Student: The target is an HTH arsR-type domain-containing protein from unclassified Actinomycetota, possibly just one domain of it: MAGPDFARIPDIIAMLNNGTRRHVCEYLAMQPLTMQQLSQYVSVKQPTFSYHMGALFDSELVTWRFGDDLLYLNPTHVALLQRYACEVLADHNRATKSLLETPPLGPLGL

The starting antibody Fv is: VH: QVQLQESGAEVMKPGASVKISCKATGYKFTRYYLEWMKQRPGGGLEYIGEIYPGTGSTYYNEKFKGKATFTADTSSNTAYMQLSSLTSEDSAVYYCARVGYNGIYWGQGTTLTVSS VL: DIELTQSPATLSVTPGDSVSLSCRASQSVDNELHWYQQKSHEPPRLLIKYGTTLASGIPSRFSGSGSGTDFTLSINSVETEDFGMYFCGQAYGDPRTFGGGTKLEIK

The predicted pose of the binder on its target:
Amino acid sequence: MAGPDFARIPDIIAMLNNGTRRHVCEYLAMQPLTMQQLSQYVSVKQPTFSYHMGALFDSELVTWRFGDDLLYLNPTHVALLQRYACEVLADHNRATKSLLETPPLGPLGL
Amino acid sequence: QVQLQESGAEVMKPGASVKISCKATGYKFTRYYLEWMKQRPGGGLEYIGEIYPGTGSTYYNEKFKGKATFTADTSSNTAYMQLSSLTSEDSAVYYCARVGYNGIYWGQGTTLTVSS
Amino acid sequence: DIELTQSPATLSVTPGDSVSLSCRASQSVDNELHWYQQKSHEPPRLLIKYGTTLASGIPSRFSGSGSGTDFTLSINSVETEDFGMYFCGQAYGDPRTFGGGTKLEIK
């Protein structure tokens, strides 16, 4: 059974583990922006800004489209992180439900 | 595949100027910053600055203001760095580079030798 | 500028040895530190990104550890193709800076 490819999760986490990269994603979630507009809204200097944008493009959290100068949030990778968290939680809930159907030995069943 | 192809090695006299080119392929040239780096003999790397070819906007490390000038030609996907008033201190390998998630995509380097 | 201090400057080893290379930052760079290998007359090659993540196509004998100010590149069982220069580079602060390098050479 093919499912979502979670091999990208470490890369997505590394990208979002930085406040500047999160702010870029948050701004683009509100609307597409030009590079110039985004650089003005995200208050870090060059070359730090350019470093973050290069990383966000290559990790595919931010994309561009033919025919304009706008940058776009790519929701596919954010959705992958959401799916990963949901699947881990679902697996935990199933495993915990199985364990609770077998009475625990003493207080460890809290 | 990202590729950056630089112009060939240069031998120059002190006081001259040189212009190094960097042709980009494999990505949208106008959508990424393109950077320049200097590597002196003995391995030390220095960030010179960068250009955003989409607007022509530039940023220079203070150490290189007045030394380096960046331009870009979006019709040929080629970035340029001009180094002025050359001295022996400018003898180095110069790289163009594009920063991405997988680190820095480097050009092959342009060796500049400034000698009397 | 954030200064990166690499040590040792030179490391002489026999193939098969395991080694560790140090990179220390003058202030925290969080995890925005990368390790590069450079052979003579070639551009640098990425080994480790974000302090600990092995770059694509890099052998598993390479590993990175650390965050903040102290970073280590480890090579488990050095091979003959591993000899060359190793640099760390930080992209947390402005401007970007690099360490002076560690030369890994055959004993």

Where do they meet?

Tutor: The site includes the target's helical residues M15, R21, M35 and much of P47 to D58, plus loop residues such as Q46, W64 and D68 to L70. All structures and binding outcomes here are computed, not measured. Numbering runs sequentially along each chain, and antibody residues carry VH or VL. We compare each design with the reference, the best so far, beginning with the starting Fv.

Student: True or false: VL E32Q, in CDR-L1, strengthens predicted binding.

Tutor: False; it gets much weaker. The glutamate forms a salt bridge with target R21 and a hydrogen bond with Y51. With glutamine, no reliable binding pose emerges. The two are similar in shape, so the lost charge probably matters.

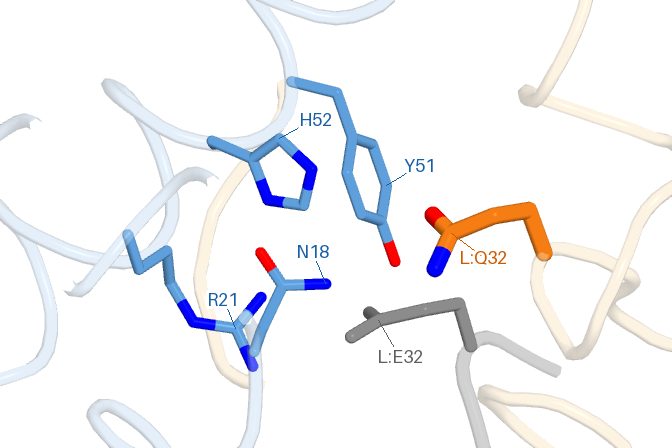
VL E32Q near target R21 and Y51, with the old side chain gray, the new one orange and target residues blue. Dashes in these pictures mark polar contacts in a single prediction; the text follows the consensus of the predictions, so the two can differ.

Student: Is VH E50T, in CDR-H2, likely to make the binder stickier?

Tutor: No, likely less sticky. The glutamate rests against target P47 and hydrogen-bonds to S50. The variant's placement is uncertain, but threonine may be too short to reach that serine.

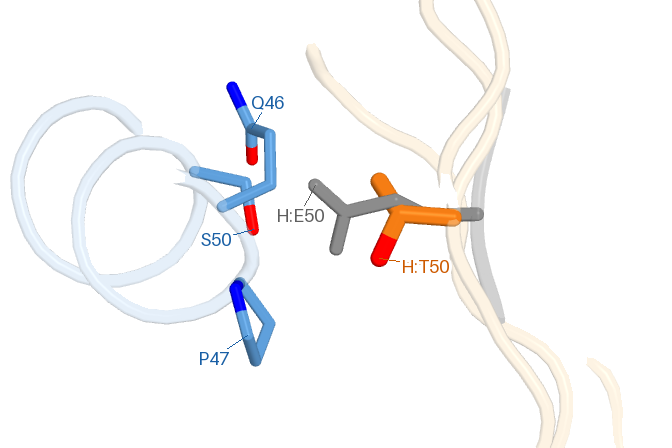
VH E50T beside target Q46, P47 and S50.

Student: Is the VL A91M variant, in CDR-L3, a stronger binder?

Tutor: No, it is predicted to bind about as well. Methionine touches target Y51, as alanine does, while VH Y101 loses contact with target A55. The longer, flexible side chain seems to fit without any net benefit.

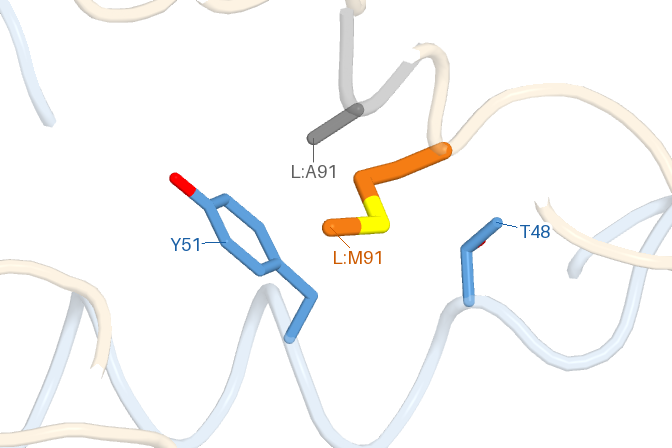
VL A91M with target T48 and Y51.

Student: Does VH R31D, in CDR-H1, weaken or strengthen the association?

Tutor: It is predicted to weaken it greatly. The arginine lies against target W64 and D69, hydrogen-bonds to the backbone of R65, D68 and L70, and forms a salt bridge with D68. The variant has no convincing pose. Aspartate cannot donate those hydrogen bonds, and this acidic loop would probably repel it.

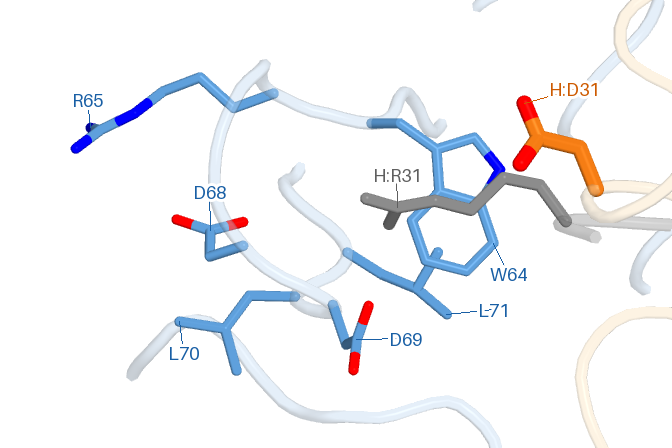
VH R31D at target W64, R65, D68, D69 and L70.

Student: Tell me whether VH R31L is favourable or unfavourable.

Tutor: Unfavourable, by the prediction. Leucine nestles against target F57 and W64, and VH Y32 gains contact with G54 and a hydrogen bond to D58. Apparently these cannot make up for arginine's lost salt bridge and backbone bonds.

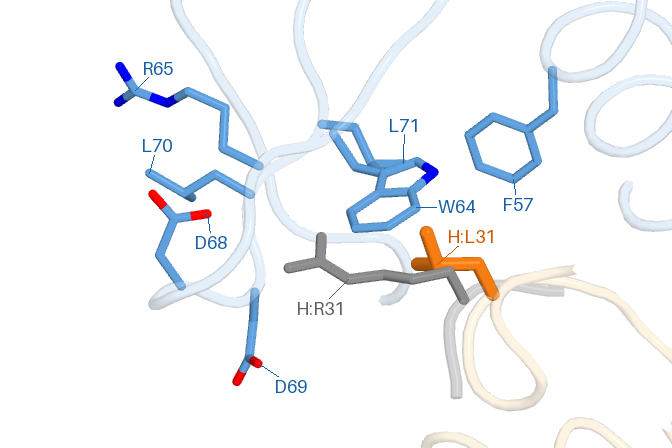
VH R31L with target F57, W64 and the loop around D68.

Student: True or false: VL E32W improves predicted binding.

Tutor: False; it falls sharply, and the complex cannot be modelled with confidence. Tryptophan has no charge to pair with target R21, and its bulk may be hard to fit where glutamate bonds to Y51.

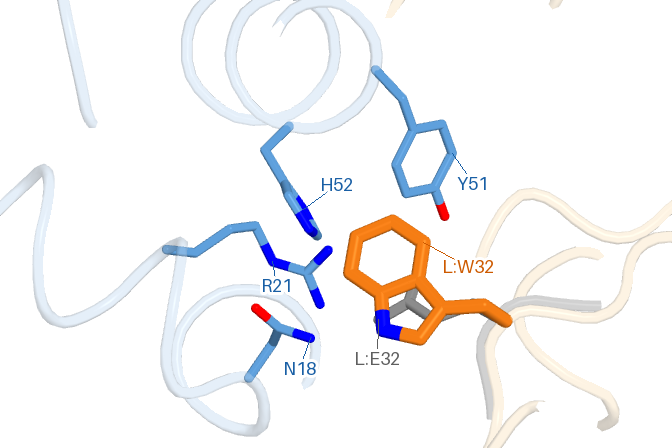
VL E32W, laid onto the earlier design's pose, near target R21 and Y51.

Student: Would VH E50R make the binder stickier?

Tutor: No, likely far less sticky, with no dependable pose. Glutamate can accept a hydrogen bond from target S50, whereas arginine is a longer, positively charged donor. It plausibly disrupts that bond and crowds P47.

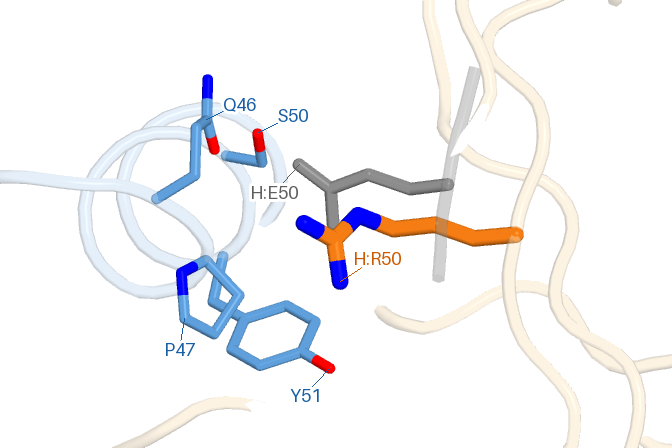
VH E50R near target P47, S50 and Y51.

Student: Is the VL A91H variant a stronger binder?

Tutor: No, it is modelled as weaker. Histidine keeps alanine's contact with target Y51, but VL D94 no longer touches target K45. A rigid, polar ring may suit this spot poorly, though the contacts leave the cause open.

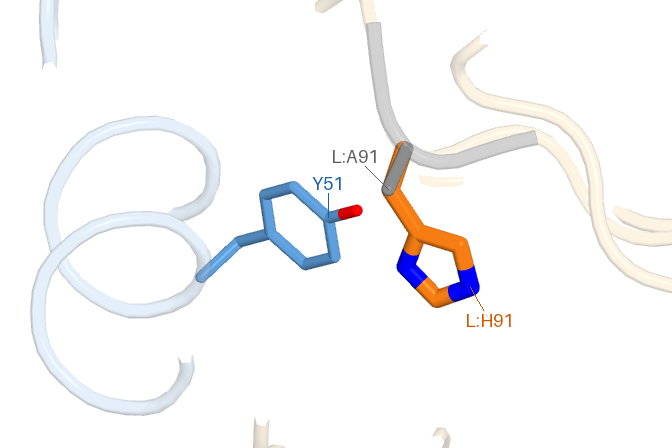
VL A91H against target Y51.

Student: Does VL A91L weaken or strengthen the association?

Tutor: It strengthens it in the prediction, and this design becomes the reference. The partner is still target Y51, so the contacts alone don't explain the gain. Leucine's branched, nonpolar side chain may cover the ring better than small alanine, flexible methionine or polar histidine.

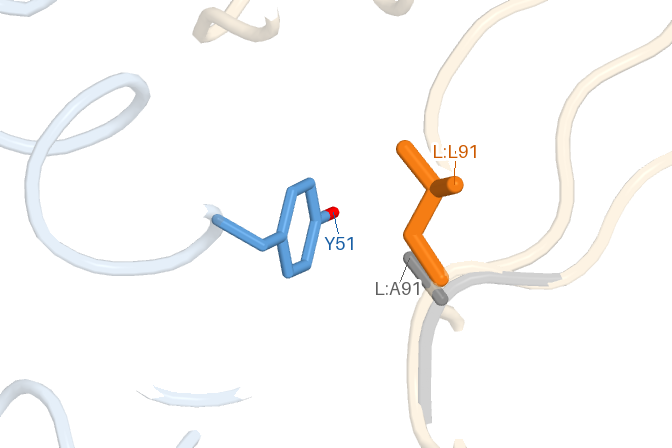
VL A91L against target Y51.

Student: With VL L91 carried forward, is VL E32Y favourable or unfavourable?

Tutor: Strongly unfavourable, as computed. In the reference, glutamate pairs with target R21 and both touches and hydrogen-bonds to Y51. Tyrosine leaves the pose unresolved. Like glutamine and tryptophan, it can hydrogen-bond but is uncharged, which points to the salt bridge as the missing piece.

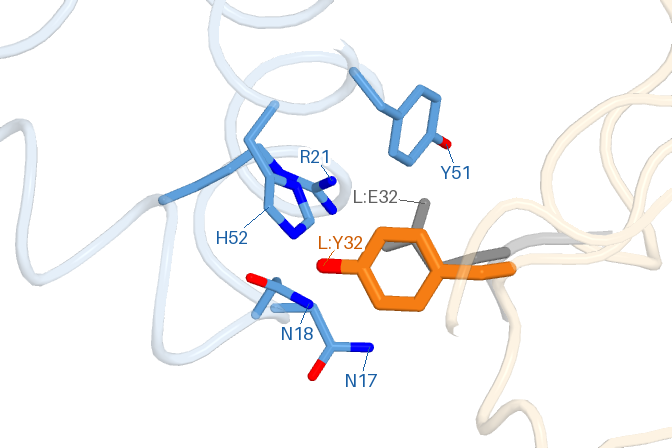
VL E32Y, laid onto the earlier design's pose, near target R21 and Y51.

Student: True or false: VL Y50G, in CDR-L2, strengthens predicted binding.

Tutor: False; it gets weaker. In the reference, this tyrosine leans on target M15 and hydrogen-bonds to Y51. Glycine keeps no consistent contact with the target, so the loss likely reflects giving up both the ring and its hydroxyl.

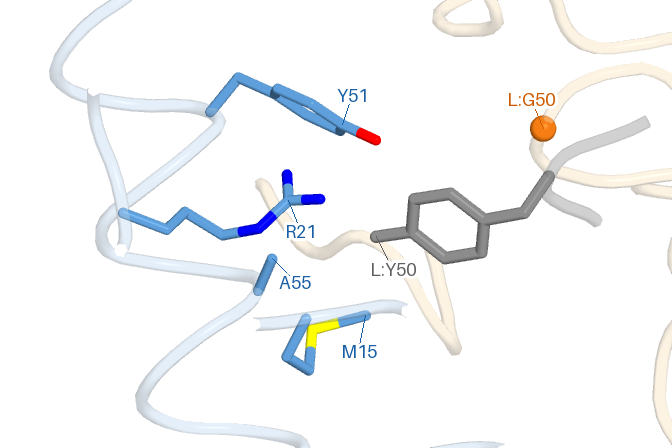
VL Y50G with target M15, R21, Y51 and A55.

Student: Is VL D94W, in CDR-L3, likely to make the binder stickier?

Tutor: No, likely much less sticky. The aspartate sits against target P47 in the reference, and the variant yields no trustworthy pose. Tryptophan can stack well on proline, but here its size or the missing charge may outweigh that.

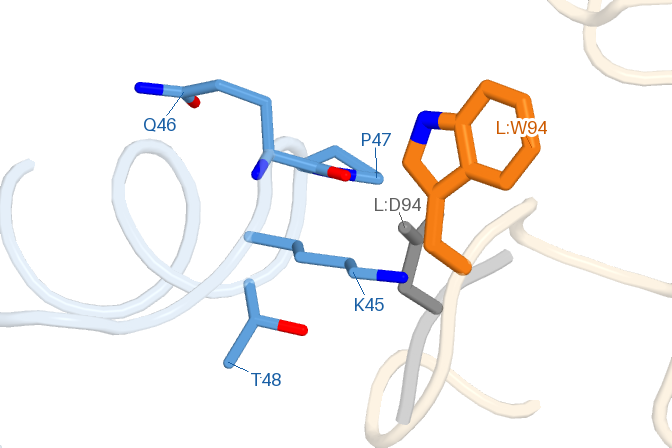
VL D94W beside target K45, Q46, P47 and T48.

Student: Is the VL D94N variant a stronger binder?

Tutor: No, it is predicted to be far weaker. Asparagine retains the contact with target P47 and even adds a hydrogen bond to the Q46 backbone, so the contacts don't account for the drop. Both replacements remove a negative charge, which may matter near target K45, although no salt bridge appears there.

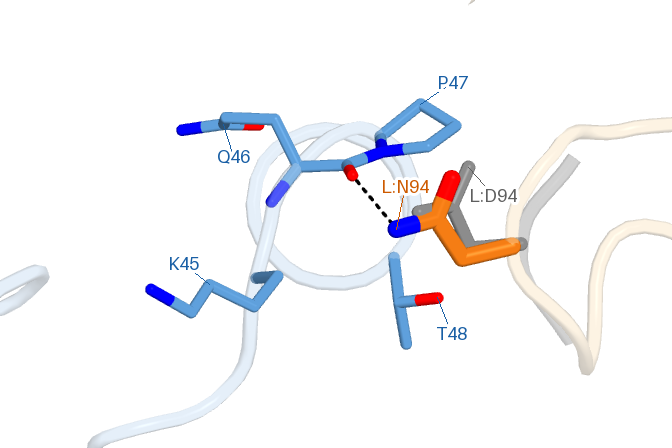
VL D94N beside target K45, Q46, P47 and T48.

Student: Does VH Y33V, in CDR-H1, weaken or strengthen the association?

Tutor: The expected association is much weaker. The tyrosine fits among target M35, Q46, F49 and S50 and hydrogen-bonds to Q46. With valine, the docking is uncertain. It has no hydroxyl and is probably too small to span that patch.

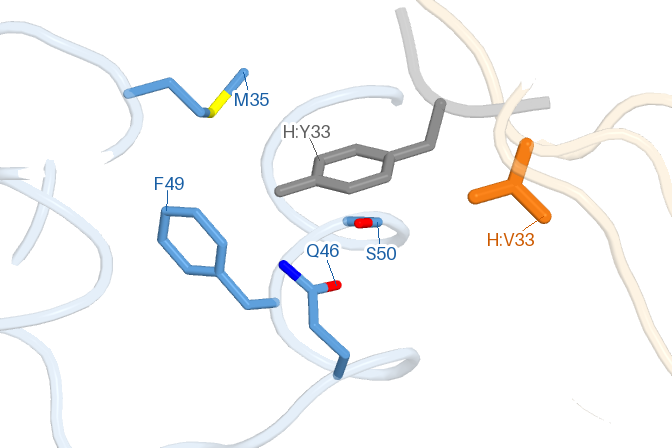
VH Y33V among target M35, Q46, F49 and S50.

Student: Is VH R31Q favourable or unfavourable?

Tutor: Very unfavourable in the prediction. Glutamine touches target F57 and W64 but loses arginine's bonds to the R65, D68 and L70 backbone. VH Y32 and VH Y105 gain hydrogen bonds to target D58, while VH Y101 loses contact with A55. Polarity alone seems insufficient: the loop appears to need arginine's reach, charge and multiple donors.

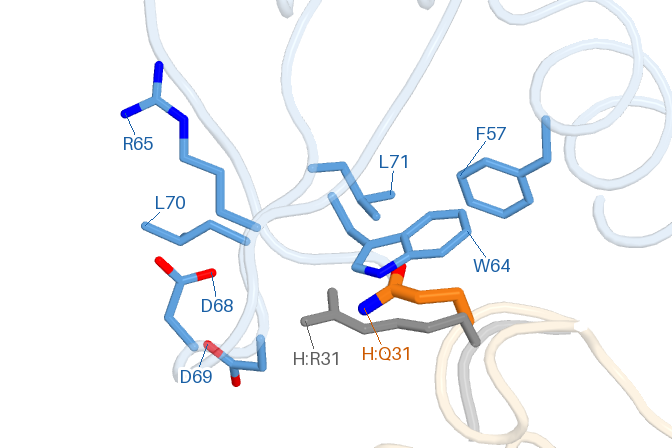
VH R31Q with target F57, W64 and the loop around D68.

Student: True or false: VL Y92I, in CDR-L3, strengthens predicted binding.

Tutor: True, it improves, making this the new reference. Tyrosine only grazes target T48. Isoleucine settles against Y51 and H52, and its backbone hydrogen-bonds to T48. VH R31 also gains a bond to the target's D69 backbone. The more compact side chain may let CDR-L3 sit closer to the helix.

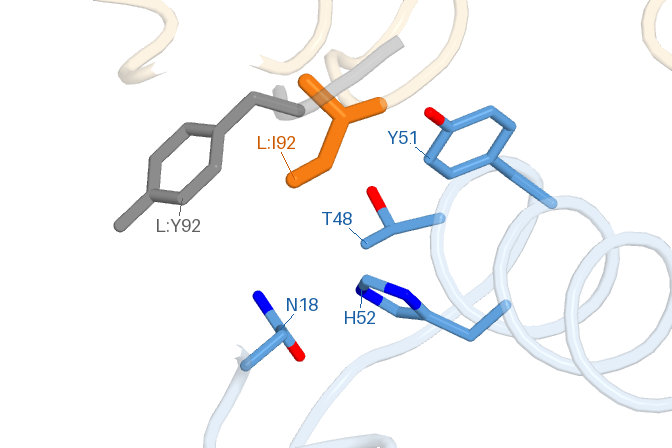
VL Y92I with target T48, Y51 and H52.

Student: Which design is best overall?

Tutor: The one carrying VL A91L and VL Y92I. It is predicted to bind far better than the starting Fv, with a confidently modelled interface: VH: QVQLQESGAEVMKPGASVKISCKATGYKFTRYYLEWMKQRPGGGLEYIGEIYPGTGSTYYNEKFKGKATFTADTSSNTAYMQLSSLTSEDSAVYYCARVGYNGIYWGQGTTLTVSS VL: DIELTQSPATLSVTPGDSVSLSCRASQSVDNELHWYQQKSHEPPRLLIKYGTTLASGIPSRFSGSGSGTDFTLSINSVETEDFGMYFCGQLIGDPRTFGGGTKLEIK

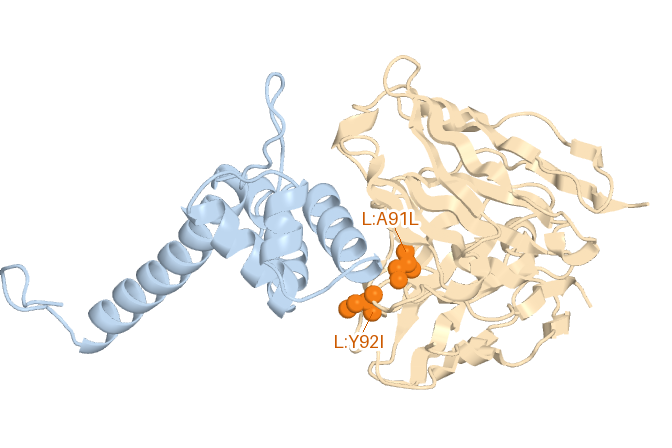
The whole final complex, with the target pale blue, the binder pale orange and side chains that differ from the start as orange spheres.

Student: So what does this target want from a binder?

Tutor: The predictions favour aliphatic side chains around target Y51: leucine at VL 91 and isoleucine at VL 92, which also reaches H52. They favour keeping four charged residues: VH R31 for the acidic loop around D68, VL E32 for R21, VH E50 for S50, and VL D94 beside P47, though its role is less clear. They also favour tyrosine at VH 33, over M35 and F49, and at VL 50, against M15.

Avoid neutralising or reversing those charges, even with a similarly shaped amide, shrinking those two tyrosines, or putting histidine at VL 91. A new hydrogen bond is no guarantee either, since several designs gain one and still fall in predicted binding.